# A nanobody against a gamma-butyrobetaine hydroxylase-like domain

The target was a gamma-butyrobetaine hydroxylase-like N-terminal domain-containing protein from Pseudomonadota, possibly just one domain of it. The site lay along an exposed strand and the nonpolar surface beside it. All structures and binding effects here came from computation, with nothing measured.

Target sequence: MLHQPPQQIRLQADRQDLVLVYPDAEYTLPAEYLRVYSPSAEVRGHGHGQAKLQTGKAGISITDLQPAGNYALKITFSDGHDSGLYSWGYLYELASGYATMWPDYLRRLEAAGASREPTEQTLAIPKGKKCPH

Starting nanobody: QVQLQESGGGLVQAGGSLRLTCALSERTLSRNAVGWFRQPPGKEREFVASLNLVSGSTHYTDSVKGRFTISRDNAENTLYLQMNSLKTEDTAVYYCAAFRILGNIIFLIDAYWGQGTQVTVSS

The predicted pose of the binder on its target:
Amino acid sequence: MLHQPPQQIRLQADRQDLVLVYPDAEYTLPAEYLRVYSPSAEVRGHGHGQAKLQTGKAGISITDLQPAGNYALKITFSDGHDSGLYSWGYLYELASGYATMWPDYLRRLEAAGASREPTEQTLAIPKGKKCPH
Amino acid sequence: QVQLQESGGGLVQAGGSLRLTCALSERTLSRNAVGWFRQPPGKEREFVASLNLVSGSTHYTDSVKGRFTISRDNAENTLYLQMNSLKTEDTAVYYCAAFRILGNIIFLIDAYWGQGTQVTVSS
Repeated sequence: MLHQPPQQIRLQADRQDLVLVYPDAEYTLPAEYLRVYSPSAEVRGHGHGQAKLQTGKAGISITDLQPAGNYALKITFSDGHDSGLYSWGYLYELASGYATMWPDYLRRLEAAGASREPTEQTLAIPKGKKCPH
Repeated sequence: QVQLQESGGGLVQAGGSLRLTCALSERTLSRNAVGWFRQPPGKEREFVASLNLVSGSTHYTDSVKGRFTISRDNAENTLYLQMNSLKTEDTAVYYCAAFRILGNIIFLIDAYWGQGTQVTVSS
């Protein structure tokens, strides 16, 4: 689906909420929400239906925003994750879908017995393709 | 060197005019746009006007089009906002900012801000 970019992109003072301004609406998206729904291969997995549940991301912030060509936004997070390119259409999907997608994420955490809270021992993977938690 | 500094605010009657001035700093040389934002009482800061330093293009929020003009004096490194036909709804703290514009998108993540200057429009 083609979608126009937002008119303005800003961060709240604590860098934990991304604000997207469109002609008719303004959306505030938690950095954590963007992080756990990152379109990167590390989050989506390597094959069909292999999305990886992201855990321990409470308190995450955005450290940088860079356009990728004319079609996407590269978001860098405080845990070093920068491999997701958020197309303008995907950003709008995340913005408009927050009321459904955020509770769905929370239900998946509960079903897995996992937590939003970071710990030193939560799946500390020193290398490879997985995002640390 | 010096931060962005606004001046020219004050009390003015509706229908009147004010000219806001912003002294730009060396830090604005690392950004490609400058502009004005305002914070009305009890509301969040909102966009007013922008000037693209590369293209010279200007952009205004709808509520100020035809009444406000953004301009720059390169010789004095000064940004202006000429505000005409002022309305009580224009009452706010006005902030000068330096920021990035990429395409038509205003990026404020690493913007530089002034301290703000109060504009009060009385009926």

Residues are numbered sequentially along each chain, without an antibody numbering scheme.

The starting nanobody bound through CDR3 in the model. Its I106 and L108 made backbone hydrogen bonds to the target strand at Q7 and I9, while their side chains lay against Q8 and R10. Binder L102, I105, F107 and I109 covered a nonpolar patch formed by target P5, I9, L11, L65, P67, L73 and W88. Each mutant was compared with its parent, the best design up to that point.

## Around the paired strands

For V54G/A111P, predicted binding went up sharply. Neither binder position, 54 in CDR2 or 111 in CDR3, touched the target steadily before or after. Nearby, however, binder L108 gained a backbone hydrogen bond to target L11, and binder D110 formed a salt bridge with target R15. Proline restricts the backbone and may have settled this end of CDR3, but the two mutations were never separated. Both were carried forward.

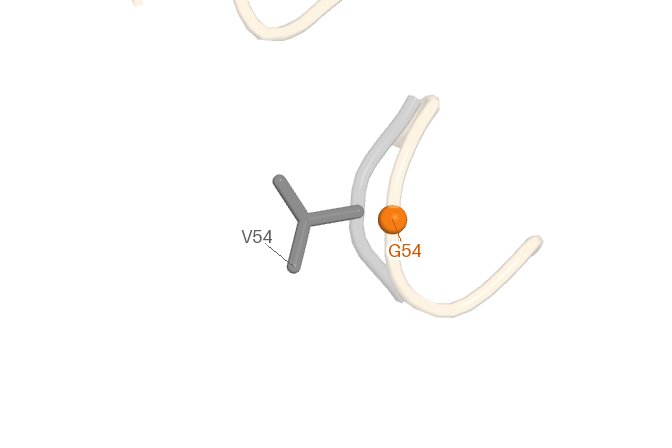
The site of V54G, with no target residue near enough to draw; in the close-ups, old side chains are gray, new ones orange and target residues blue. The close-ups each come from a single predicted structure, whose polar contacts are dashed; only those that persist from model to model count as bonds in the text.

Applied to this parent, F107Q strongly disfavored modelled binding. The binder's phenylalanine had rested on target I9 and P67, and with glutamine no reliable complex emerged. A polar amide was probably a poor substitute for a ring on this greasy surface.

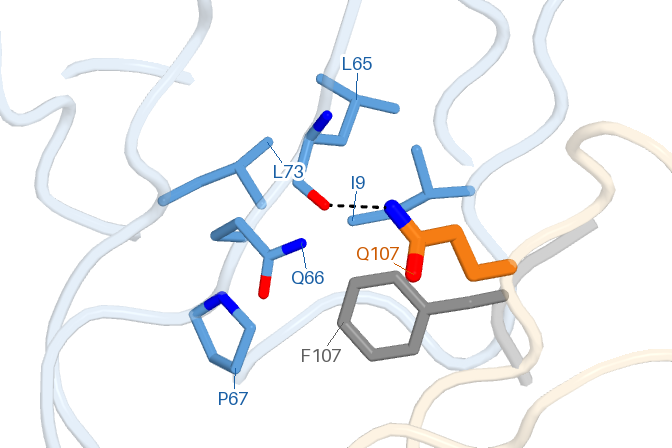
F107Q beside target I9, L65, Q66, P67 and L73.

Predicted affinity for L108Q/D110Y was severely compromised. Binder L108 had paired with the backbone of target I9 and L11 and leaned on R10, while D110 had paired with target R15. The mutant could not be placed with confidence. It had given up both a nonpolar side chain and a charge, and this comparison could not divide the blame.

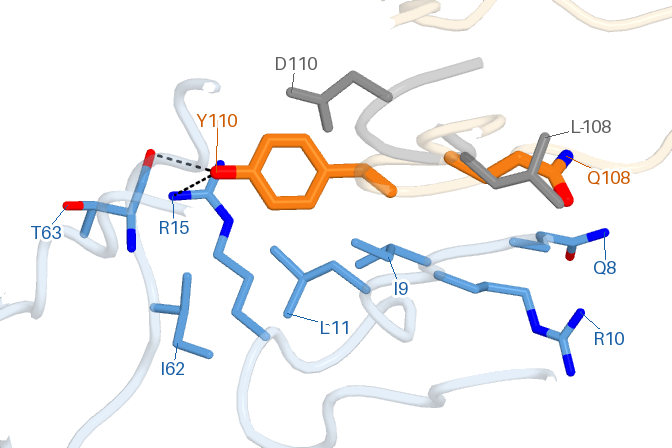
L108Q/D110Y with target Q8, I9, R10, L11, R15, I62 and T63.

## The target loop at G69 and the start of the strand

G103N was likely an improvement, according to the model. The binder's glycine had made no lasting contact, whereas asparagine hydrogen-bonded to the backbone of target G69. Binder I105 also picked up a contact with target Q8. A short amide suits an exposed loop backbone, and this one may have anchored the edge of the interface. The mutant became the parent.

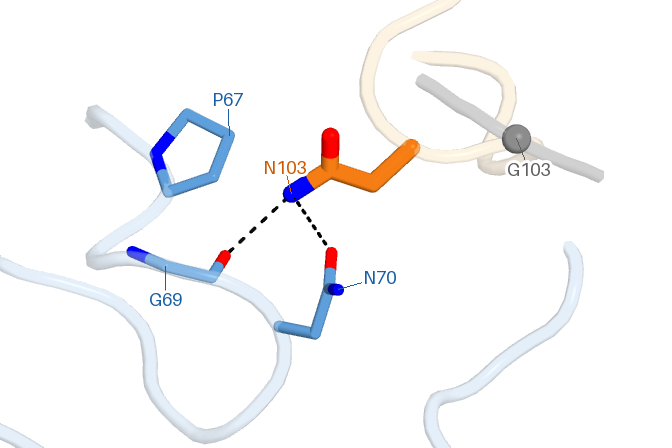
G103N near target P67, G69 and N70.

With I105T/I106F, predicted binding fell steeply. Binder I105 had touched target P5, Q8, I9 and W88; threonine kept only I9 and added a hydrogen bond to the backbone of P6. F106 preserved the contacts of I106, but binder N103 lost its bond to target G69. Reduced nonpolar coverage at 105 was a plausible cause, although the phenylalanine may have contributed.

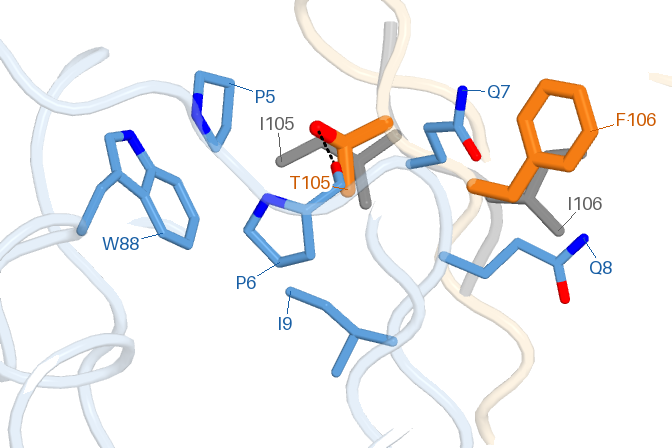
I105T/I106F among target P5, P6, Q7, Q8, I9 and W88.

## The middle of the strand and the patch beside it

In the parent, L108V disfavored computed binding. Like leucine, the binder's valine lay against target Q8 and R10 and kept the backbone bonds to I9 and L11. The contacts therefore did not explain the loss, though a shorter side chain might have covered those neighbors less fully.

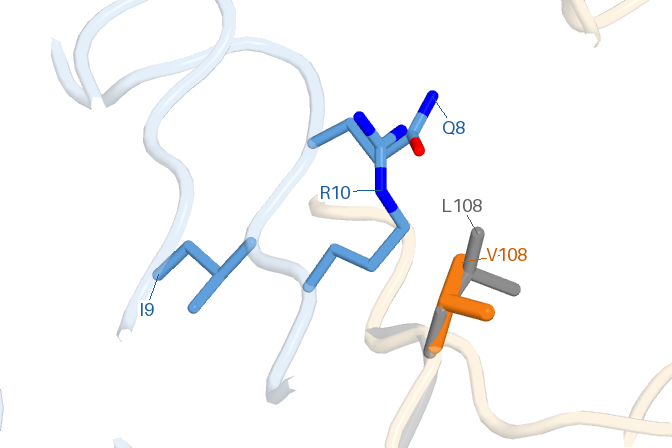
L108V against target Q8, I9 and R10.

Modelled affinity for F107T was badly compromised. In this parent, binder F107 spanned target I9, P67 and L73, while the threonine mutant yielded no trustworthy arrangement. Threonine favors strands, but it was presumably too small and polar to fill the ring's place.

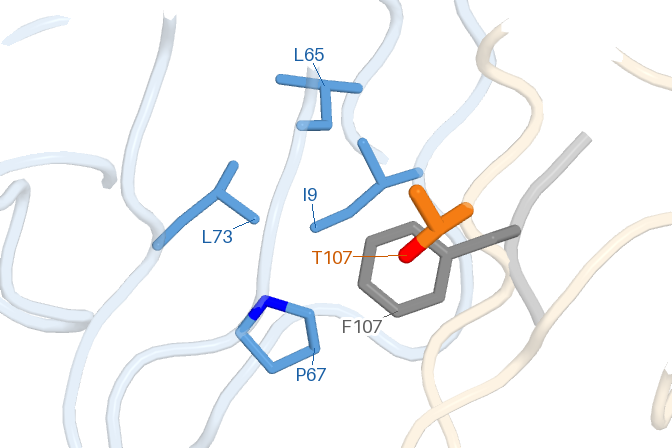
F107T with target I9, L65, P67 and L73.

F107M was likely a setback for predicted binding. The binder's methionine retained target I9 but no longer reached P67 or L73. The penalty was milder than with glutamine or threonine, suggesting that nonpolar character helped but could not replace the breadth of a ring.

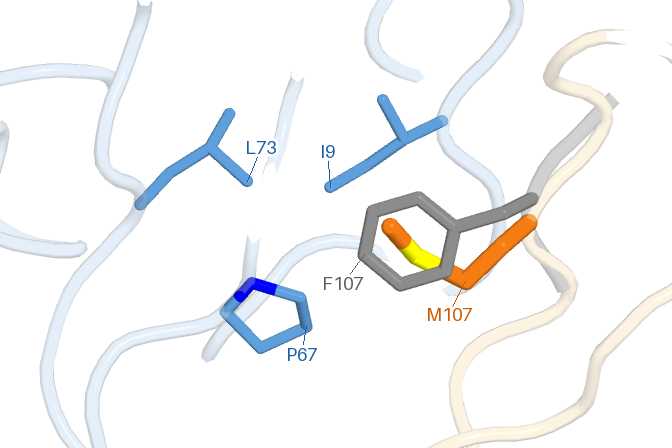
F107M facing target I9, P67 and L73.

## The two sides of the nonpolar patch

For N103L/I105G, computed binding dropped a long way. Binder position 103 traded its hydrogen bond to target G69 for contact with N70. Position 105 lost target P5, Q8, I9 and W88 and merely grazed Q7. The binder shifted: its I106 left Q8 for P5 and lost its backbone bonds to Q7 and I9, while its R100 found hydrogen bonds to target Q66 and the L65 backbone. These new contacts apparently could not make up for the disrupted strand pairing.

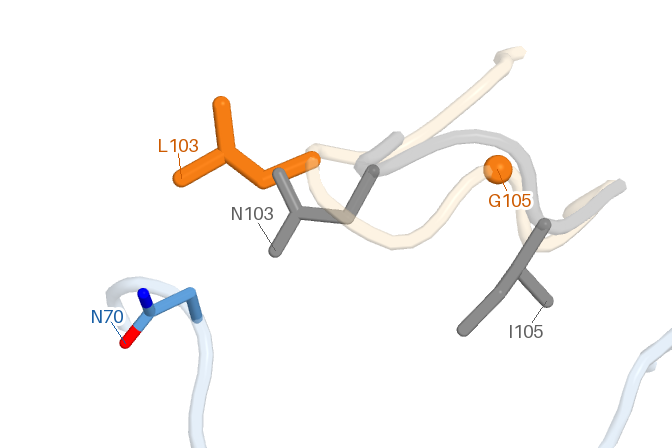
N103L/I105G near target N70, with the old binder laid onto the new pose.

Introducing N103W/I105W weighed heavily against predicted binding. The mutant had no dependable placement, so neither binder N103's bond to target G69 nor I105's nonpolar contacts had a clear successor. Two bulky indoles may have crowded the site, though either alone might have been responsible.

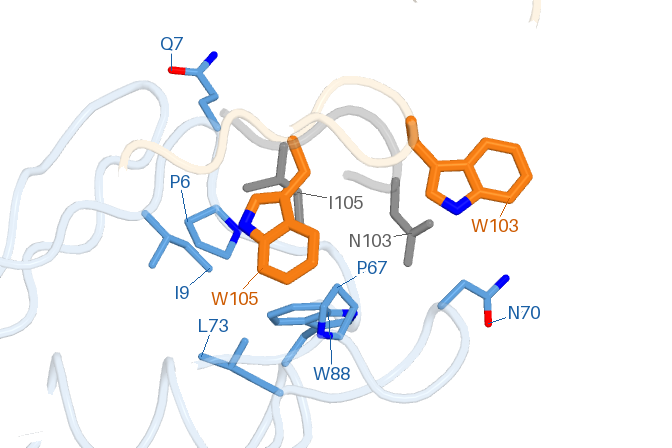
N103W/I105W amid target P6, Q7, I9, P67, N70, L73 and W88.

Expected affinity for F107L was reduced. Like methionine, the binder's leucine touched target I9 but missed P67 and L73. The contacts from binder N103 to target G69 and from I105 to Q8 also disappeared, and the framework's E44 came close to the like-charged target E26. The ring thus seemed to help position the rest of the binder.

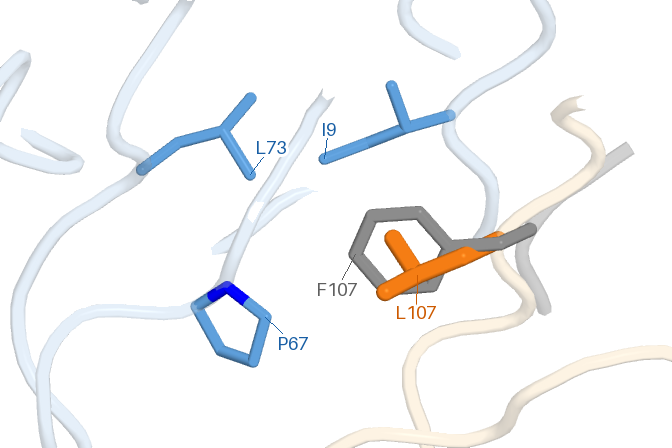
F107L alongside target I9, P67 and L73.

## Along the strand, from Q8 toward R15

D110Y was probably a setback, judging by the computation. The binder's tyrosine lay against target R15 where aspartate had formed a salt bridge, so charge pairing appeared to be worth more than ring contact. This loss was smaller than that of L108Q/D110Y, which implicated L108Q in the earlier result, although the parents differed.

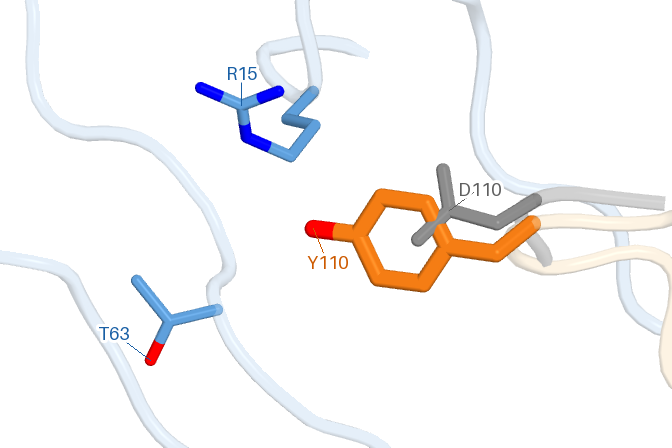
D110Y next to target R15 and T63.

With F107Y/L108F, modelled binding went far down. Binder Y107 kept target I9 and L73 but lost P67. F108 kept the backbone bonds and target R10 but lost Q8. A hydroxyl on the nonpolar patch, a rigid ring over the strand, or both could have spoiled the fit.

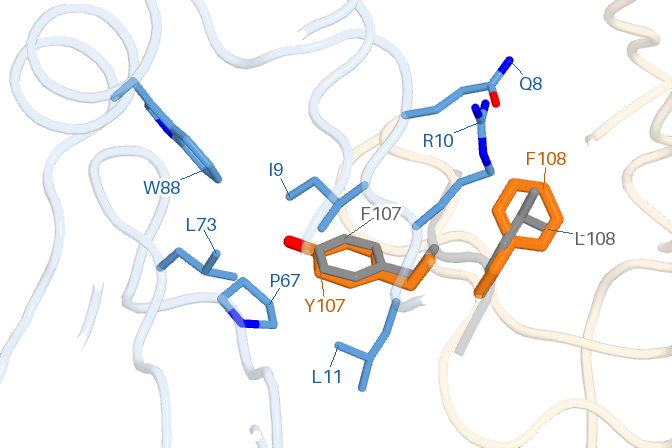
F107Y/L108F with target Q8, I9, R10, L11, P67, L73 and W88.

Applied alone to the parent, L108Y strongly disfavored predicted binding. The binder's tyrosine hydrogen-bonded to target Q8 instead of packing against it, and it retained R10 and the backbone bond to I9. The backbone bond to L11 was lost, perhaps because the larger side chain disturbed the pairing.

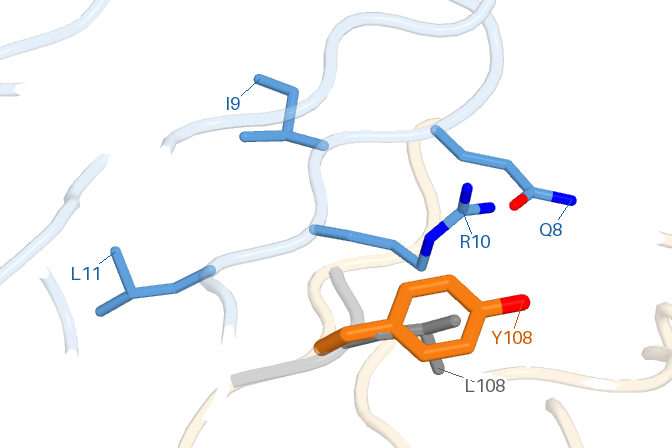
L108Y over target Q8, I9, R10 and L11.

Computed affinity for L108N was greatly compromised. The binder's asparagine kept all of leucine's contacts and added a hydrogen bond to target Q8, so the contacts alone gave no explanation. Asparagine is costly to strip of water and is a poor strand former. Taken together, the mutants at 108 suggested a need for leucine's particular size and nonpolar character, even between polar target neighbors.

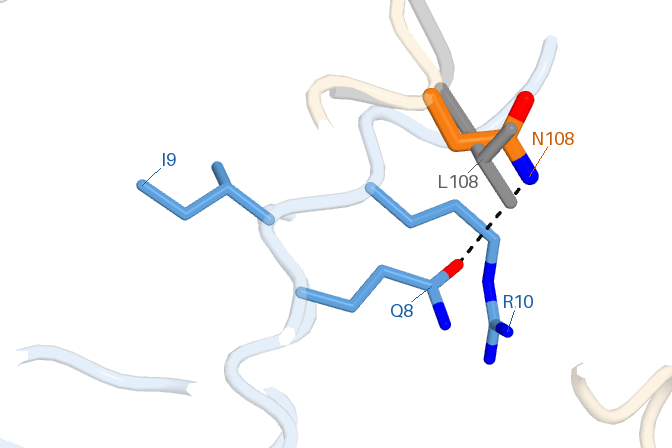
L108N beside target Q8, I9 and R10.

I109V was likely an improvement in predicted binding. The binder's isoleucine had touched target L11 and L65, and valine touched only L11. Losing a contact did not explain the gain, though the smaller branched side chain may have let the strands sit together more comfortably. The mutation was kept.

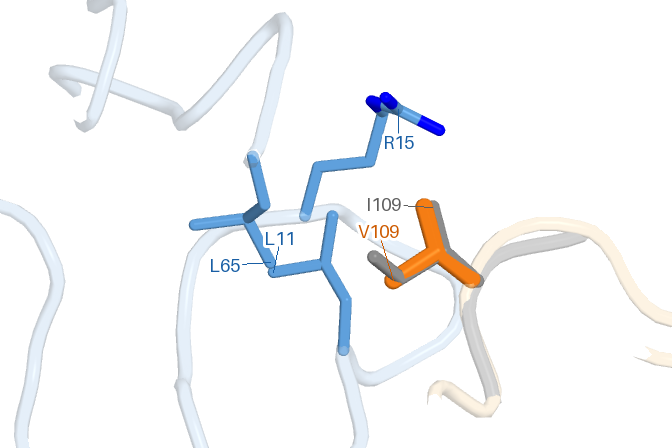
I109V near target L11, R15 and L65.

## The whole interface

The best design carried V54G/G103N/I109V/A111P. Its predicted binding was far better than that of the starting nanobody, and its interface was modelled with confidence.

Final nanobody: QVQLQESGGGLVQAGGSLRLTCALSERTLSRNAVGWFRQPPGKEREFVASLNLGSGSTHYTDSVKGRFTISRDNAENTLYLQMNSLKTEDTAVYYCAAFRILNNIIFLVDPYWGQGTQVTVSS

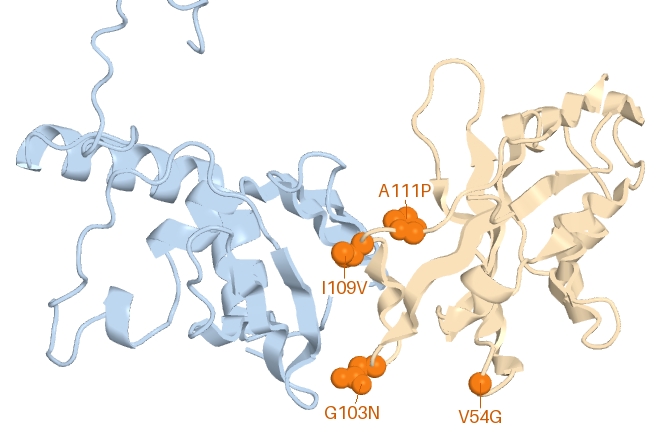
The final complex, with the target pale blue, the binder pale orange and the side chains that differ from the start shown as orange spheres.

The predictions favored a CDR3 that paired its backbone, through positions 106 and 108, with target Q7, I9 and L11. On the nonpolar patch, they favored phenylalanine at binder 107 across target I9, P67 and L73, and valine at 109 against L11. Isoleucine at 105, reaching target P5 and W88, also appeared important, although it was only changed alongside other residues. Binder L102 and I106 rested on target P67 and Q8 respectively, and leucine was preferred at 108, over R10. At the edges, the models favored asparagine at 103 for the target's G69 backbone and aspartate at 110 for R15.

The predictions argued against polar or non-aromatic replacements at 107, smaller, polar or aromatic ones at 108, and giving up the charge at 110. A new side-chain hydrogen bond did not pay off in any mutant that also sacrificed a nonpolar side chain at the center of the interface.